# Designing a minibinder against the tail terminator of Propionicimonas paludicola

Target sequence: MTILHLHGGVRALMPAGVTHHLGQAPDDAEAPWLVSSFERQETEISEASLPLSFTDALTVTIAALTEDQANFILDQVCESLIGTRVEVEGWQVGAIQPPSVRGPYAAGLKATDTDLKYQVIRATFPFTVSR

Starting binder: SSELARELKELYKKIMSLINLYFASKDKKRKKELLEEAAELTKEFDSKLSVFIKTSSSDKELKKEFPNANYFWGQFLKYAKEHQ

Predicted structure:
Amino acid sequence: MTILHLHGGVRALMPAGVTHHLGQAPDDAEAPWLVSSFERQETEISEASLPLSFTDALTVTIAALTEDQANFILDQVCESLIGTRVEVEGWQVGAIQPPSVRGPYAAGLKATDTDLKYQVIRATFPFTVSR
Amino acid sequence: SSELARELKELYKKIMSLINLYFASKDKKRKKELLEEAAELTKEFDSKLSVFIKTSSSDKELKKEFPNANYFWGQFLKYAKEHQ
């Protein structure tokens, strides 16, 4: 149940001043908010075909009212996550690495209700997990 | 106490609202006014938080959440002062 423990540990690292959602924000969510999700990207296998380690990714999606706000929130997320090791019993979790970042870019869905468009950043933070 | 926790929650909401308005505003004078008000409320939050930590025995989640929020306010104030 490694992914469940990862969710708990990562939620505690998010900026407390910004609403955090797992997987998907509600349709009526008001910016700013964060969404996090996990993905297993690679598996390193031993000569005996047993998993040695995994390269996992944490994707944080930031929605904000402006580009400046989105970048400010990204800075806070990066400060909290980069170099941090999430503790998971029975596993060795590597320090979260600097992210690949896409954005900020305007997202159309929520901008229709105001003169302001939501600005979105997607940041993908890799880390390793081994036993 | 529950009254102090309620006051901190209200300050939390007010401070976040001011930060959101700061980022949304295009007027330099209004941004400065919003920054000044956020700074004042953050001082009040910090003062009440010090008492909350010392006097509350049972609110473990709030004792983690409120200091983390206080740090976030501080980072915002630093950012905003550098960009005024």

All structures and effects described here are computed predictions, and none has been confirmed by experiment.

## The aromatic face of helices 1 and 3

Problem: Round 1 makes Q75M/F76L in the binder's helix 3. Both original residues lie against target F72, and Q75 also meets target Q76. What happens to binding?

Solution: The pair is predicted to weaken binding greatly, so the starting design remains the incumbent, the best so far. No reliable bound arrangement emerges. A smaller, nonaromatic leucine may cover the target's ring poorly, though either change could be responsible.

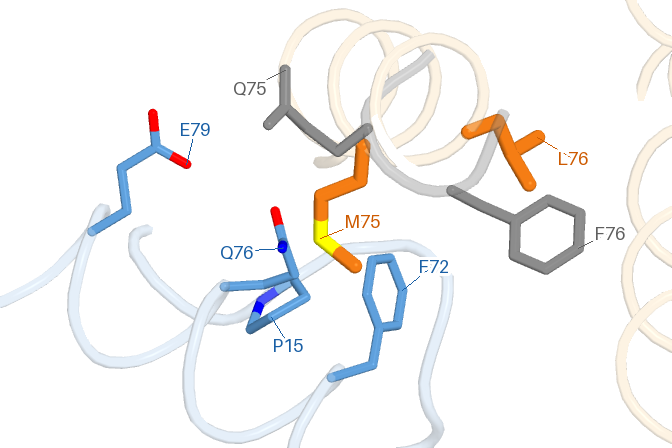
Q75M/F76L laid onto the earlier pose near target P15, F72, Q76 and E79, with old side chains gray, new ones orange and target residues blue. These views use one predicted model apiece and draw its polar contacts as dashes; the discussion ignores those that don't recur across predictions.

Problem: Binder A24, in helix 1, grazes target T66, while binder Y79, in helix 3, rests against target F72. How does A24L/Y79S fare in round 2?

Solution: Predicted binding is much weaker, and the binder's placement becomes uncertain. Serine cannot supply tyrosine's broad ring surface, a plausible cause, but the leucine's own effect is hidden.

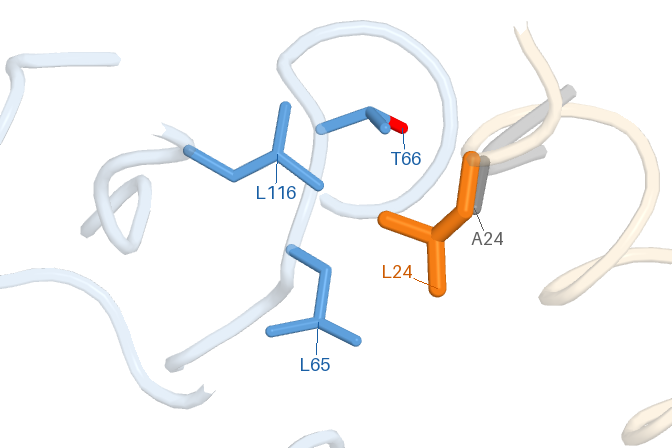
A24L beside target L65, T66 and L116.

Problem: Round 3 tries Y22W/F72W. Binder Y22 has no lasting target contact, whereas binder F72 nestles among target P15, G17, V18, F72 and Q76. What do larger rings do?

Solution: They are predicted to weaken binding. W22 stays out of contact, W72 keeps only target P15 and Q76, and binder Q75 loses target F72. Tryptophan seems to fit this site less well than phenylalanine.

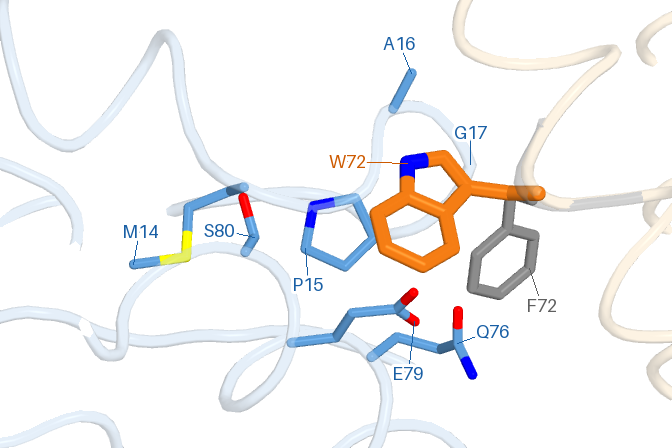
F72W among target M14, P15, A16, G17, Q76, E79 and S80.

Problem: Binder F23, in helix 1, spans target D68, Q69 and F72, and binder W73 makes no consistent target contact. What follows from F23H/W73N in round 4?

Solution: A large predicted loss of binding follows, with no dependable docking. Histidine is smaller and more polar than phenylalanine, and removing tryptophan might also unsettle the binder's own fold.

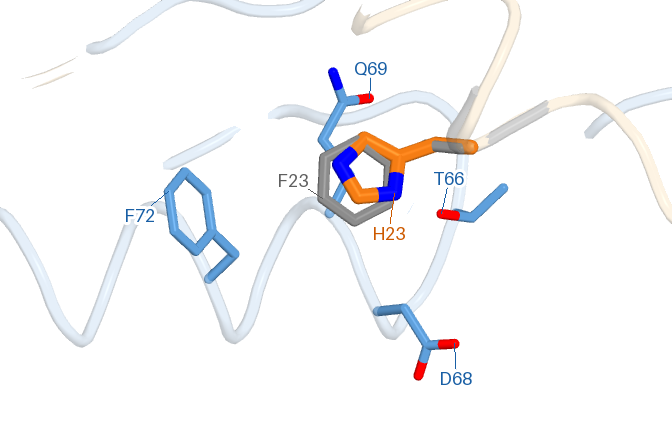
F23H laid onto the earlier pose, with target T66, D68, Q69 and F72.

Problem: Round 5 combines Y12E/Y79S. Binder Y12, in helix 1, hydrogen-bonds to the backbone of target A16, and binder Y79 covers target F72. How much do these tyrosines matter?

Solution: Replacing both is predicted to weaken binding sharply, and the complex cannot be modelled with confidence. Y79S has now appeared in two large losses, which casts suspicion on it without clearing Y12E.

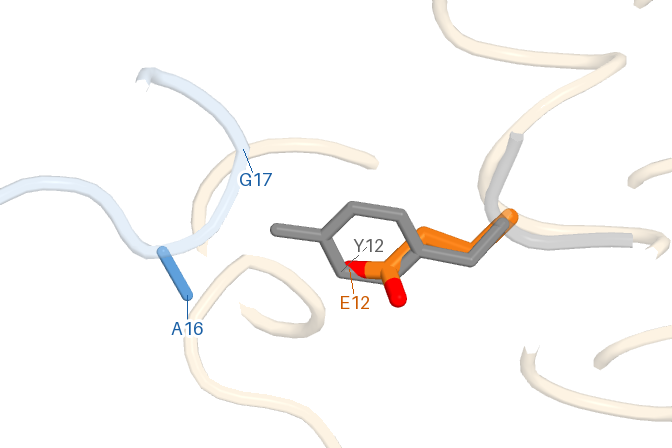
Y12E laid onto the earlier pose, near target A16 and G17.

## Around target E79 and the M14 to V18 loop

Problem: Binder Y71 hydrogen-bonds to target E79, and binder Q75 touches target F72 and Q76. Where does Y71S/Q75K take the design in round 6?

Solution: Binding is predicted to weaken. K75 forms a salt bridge with target E79 and keeps target Q76, and binder N68 gains contact with target A16. However, S71 no longer holds the target, and position 75 loses target F72. An exposed salt bridge competes with water and may not repay those losses.

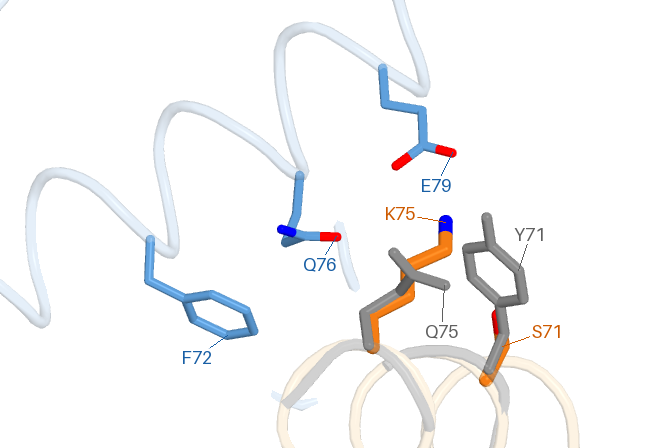
Y71S/Q75K with target F72, Q76 and E79.

Problem: Round 7 introduces M16N/G74Q. Binder M16, in helix 1, lies against target G17, while binder G74, in helix 3, has no regular target contact. What is the effect?

Solution: The pair is predicted to strengthen binding, and this design becomes the incumbent. N16 still meets target G17, and Q74 stays out of contact. Binder N68 now touches target A16 and hydrogen-bonds to the backbone of target M14 and A16. A shorter residue at 16 may let the loop settle closer, or replacing glycine may steady helix 3; the two cannot be separated.

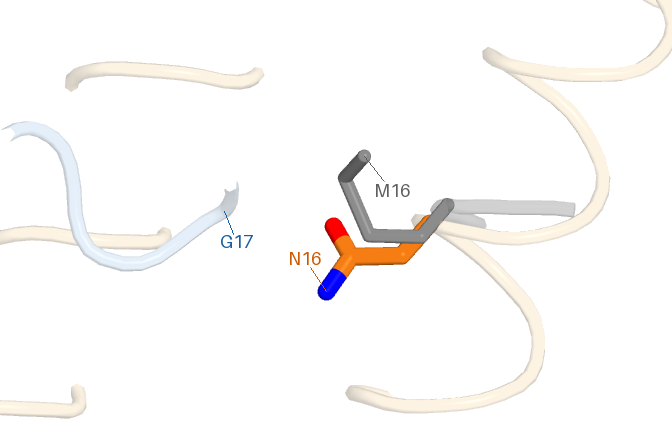
M16N next to target G17.

Problem: Binder F23 contacts target D68, Q69 and F72, binder Y71 bonds to target E79, and binder Y79 meets target F72. What does round 8's F23E/Y71K/Y79A do?

Solution: Modelled binding falls steeply, and no trustworthy complex results. Three rings disappear at once, and glutamate would bring negative charge near target D68. Any of these could contribute.

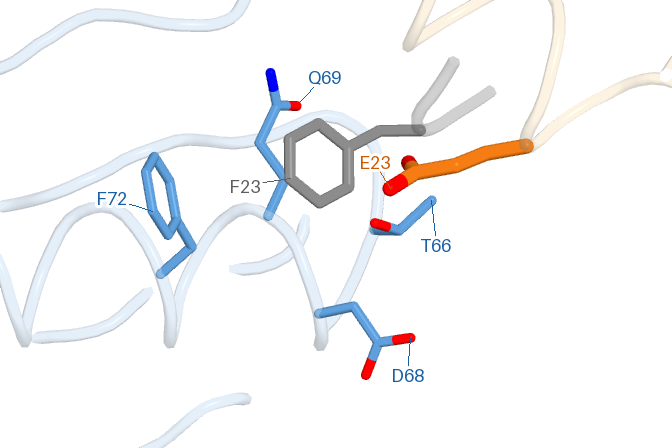
F23E laid onto the earlier pose, with target T66, D68, Q69 and F72.

Problem: Round 9 makes A69G/Y79F in helix 3, removing just a methyl and a hydroxyl. Binder A69 touches target A16, and binder Y79 touches target F72. How does binding respond?

Solution: It is predicted to weaken greatly. F79 still meets target F72, but G69 loses the target, and binder N68 loses both its packing and its hydrogen bond with target A16. Binder Y12 gains some contact there. Flexible glycine probably loosens the hold on the loop, although the missing hydroxyl may matter too.

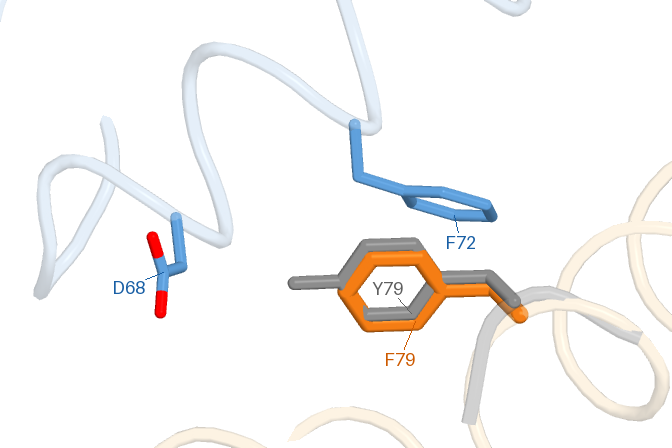
Y79F with target D68 and F72.

## The surface around target F72

Problem: Binder F72 bridges the target's loop at P15, G17 and V18 and its helix at F72 and Q76. Binder F76 also meets target F72. What comes of F72L/F76D in round 10?

Solution: The prediction is for far weaker binding, without a well-defined pose. Leucine likely fills less of the site, and placing charged aspartate against a nonpolar ring is usually costly.

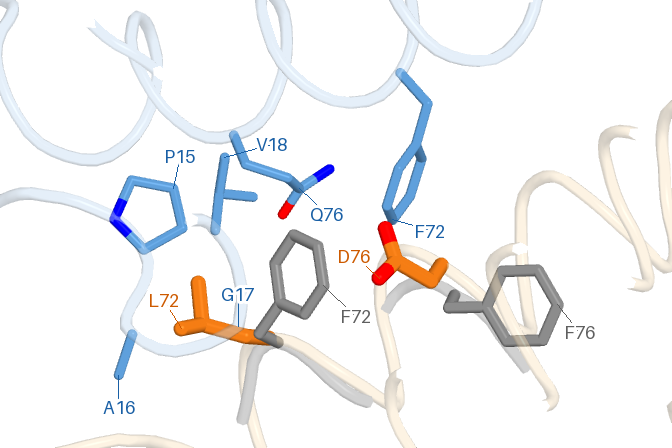
F72L/F76D laid onto the earlier pose, among target P15, A16, G17, V18, F72 and Q76.

Problem: Round 11 tests Y12M/F23E/F72L. Binder Y12 bonds to the backbone of target A16, while binder F23 and F72 both contact target F72 and nearby residues. What is the result?

Solution: These changes are predicted to weaken binding severely, leaving the binder without a convincing position. Two rings that help enclose target F72 are gone, which probably matters, but no single change is isolated.

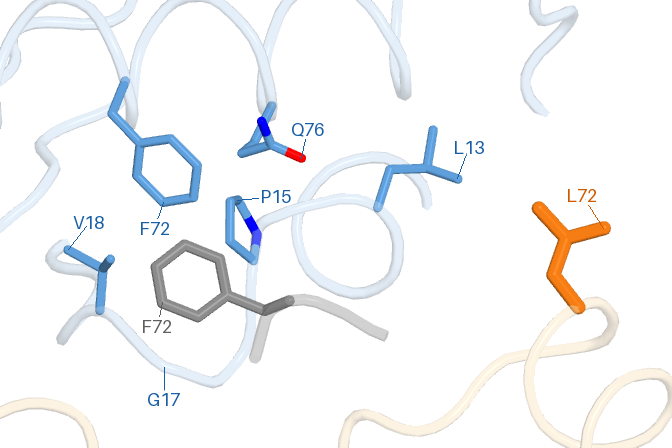
F72L laid onto the earlier pose, among target L13, P15, G17, V18, F72 and Q76.

## Target L65 and the neighboring helix

Problem: Binder Y12 hydrogen-bonds to target A16, binder A24 now brushes target L65, and binder K54, in helix 2, has no persistent target contact. How does Y12F/A24V/K54R compare in round 12?

Solution: Stronger binding is predicted, and all three changes pass into the new incumbent. V24 sits against target L65, F12 only skims target A16, and R54 remains out of contact. Added nonpolar contact from valine is a plausible explanation, though untested alone. The tyrosine's hydrogen bond appears dispensable here.

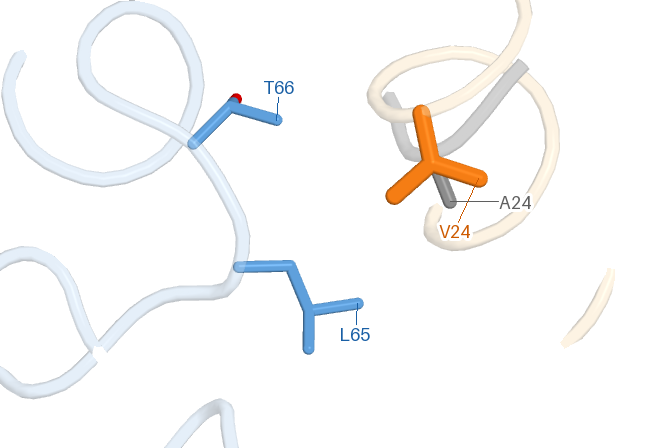
A24V beside target L65 and T66.

Problem: Round 13 makes K43E/F72W/H83R. Binder K43, in helix 2, and H83, in helix 3, lack stable target contacts, while binder F72 bridges the target's loop and helix. What happens?

Solution: Predicted binding drops substantially, and the pose shifts. W72 leaves the loop and lies along target F72, D75, Q76 and E79. E43 stays clear, R83 forms a salt bridge with target D68, and binder N16 bonds to the backbone of target A16. Meanwhile, binder N20 loses target L65, and binder N68 loses target P15 and its bond to A16. The new contacts apparently cannot replace the earlier fit.

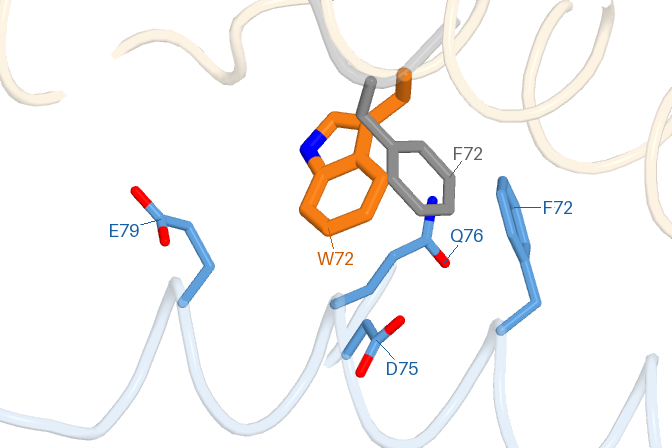
F72W with target F72, D75, Q76 and E79, the old binder laid onto the new pose.

Problem: Binder F12 lightly touches target A16, V24 meets target L65, and Y79 meets target F72. How does round 14's F12Y/V24D/Y79M turn out?

Solution: It is predicted to weaken binding greatly, and the docking is unresolved. Tyrosine at 12 was tolerated earlier, so the likelier causes are a charge beside target L65 and the missing ring at 79.

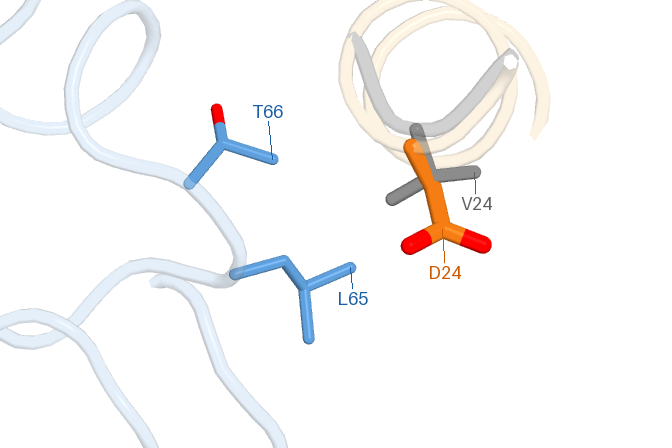
V24D beside target L65 and T66.

Problem: Round 15 tries F72W/H83R without K43E. As before, binder F72 spans the target's loop and helix, and binder H83 has no firm contact. What should we expect?

Solution: Binding is again predicted to be much weaker, so that loss does not require K43E. W72 touches target M14, P15, A16, Q76 and S80 and bonds to M14's backbone, but misses target F72. R83 finds no steady partner. Binder N68 loses target P15 and its bond to M14, and binder N20 loses target L65. Tryptophan, common to three weakened variants, probably disturbs the surrounding fit.

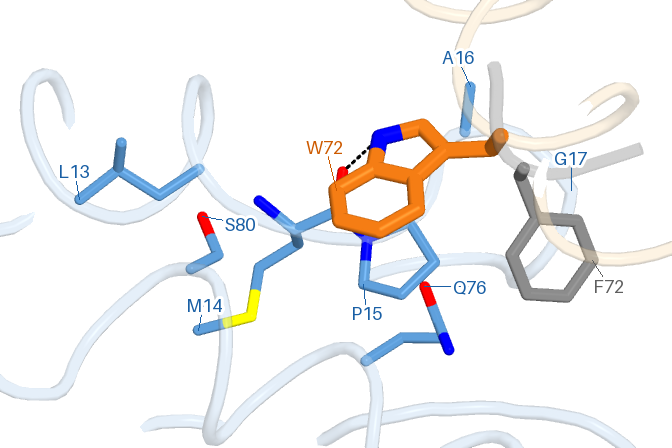
F72W among target L13, M14, P15, A16, G17, Q76 and S80.

Problem: Binder F12 skims target A16, Q75 meets target F72 and Q76, and Y79 meets target F72. What does F12Y/Q75T/Y79N bring in round 16?

Solution: It brings a large predicted weakening, with no credible placement of the binder. The shorter residues at 75 and 79 probably leave target F72 less covered.

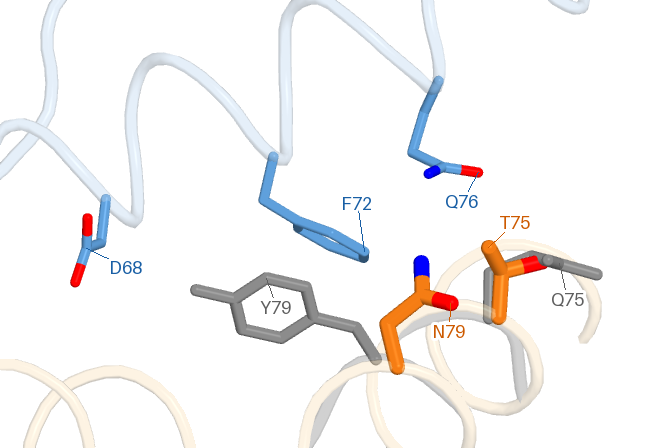
Q75T/Y79N laid onto the earlier pose, with target D68, F72 and Q76.

Problem: Round 17 makes F23L/A69H/Q75N. Binder F23 spans target D68, Q69 and F72, A69 touches target A16, and Q75 touches target F72 and Q76. How does the interface respond?

Solution: The trio is predicted to weaken binding drastically, and the bound geometry is uncertain. Leucine and asparagine have less reach than the residues they replace, while histidine may crowd the target's loop.

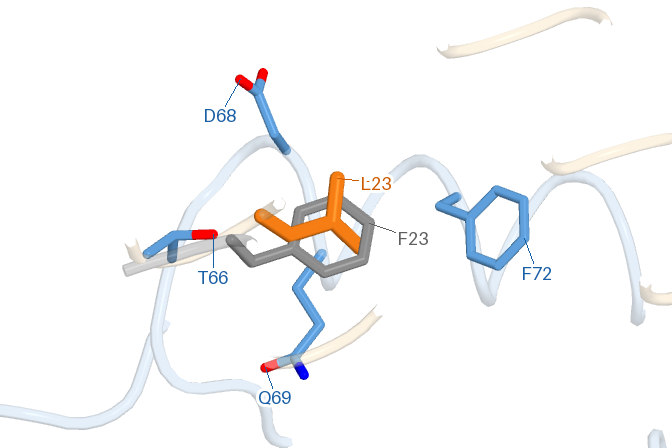
F23L with target T66, D68, Q69 and F72.

Problem: Binder F12 grazes target A16, N20 touches target L65 and hydrogen-bonds to target Q69, and F23 meets target D68, Q69 and F72. What does F12M/N20D/F23Y do in round 18?

Solution: Weaker binding is predicted. M12 has no lasting contact, and D20 preserves both of asparagine's interactions. Y23 keeps target D68 and Q69, but both it and binder Q75 lose target F72. The added hydroxyl may displace the ring, and aspartate's charge could also carry a cost.

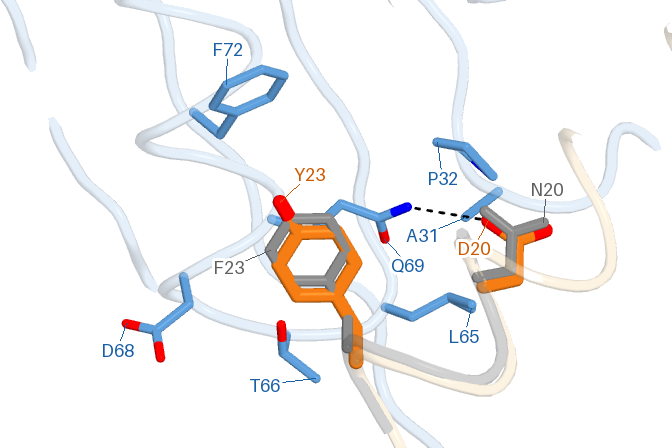
N20D/F23Y with target A31, P32, L65, T66, D68, Q69 and F72.

## The interface as a whole

The best design is the incumbent from round 12, carrying Y12F/M16N/A24V/K54R/G74Q. It is predicted to bind more strongly than the start, and its interface is modelled with confidence.

Final binder: SSELARELKELFKKINSLINLYFVSKDKKRKKELLEEAAELTKEFDSKLSVFIRTSSSDKELKKEFPNANYFWQQFLKYAKEHQ

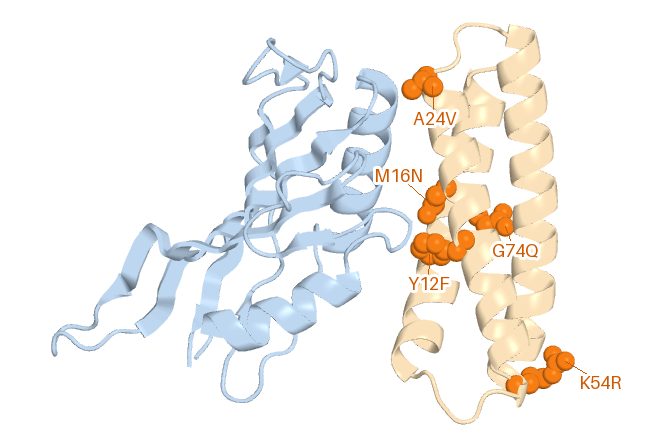
The final complex, with the target pale blue, the binder pale orange and side chains that differ from the start as orange spheres.

Because changes always came in groups, preferences at single positions are inferences. The predictions favor enclosing target F72 with the binder's F23, F72, Q75, F76 and Y79. Phenylalanine suits positions 23, 72 and 76, glutamine supplies reach at 75, and every variant replacing Y79 fared much worse.

Around this center, they favor binder N68 bonding to the backbone of the target's loop, with small A69 against target A16. Binder Y71 provides a hydrogen bond to target E79, and binder N20 one to target Q69. Modest, nonpolar V24 suits target L65. N16 and Q74 are favored as a pair, while position 12 can do without a hydroxyl.

The predictions argue against shrinking or charging the aromatic positions, tryptophan at 72, glycine at 69, and trading established packing for a salt bridge.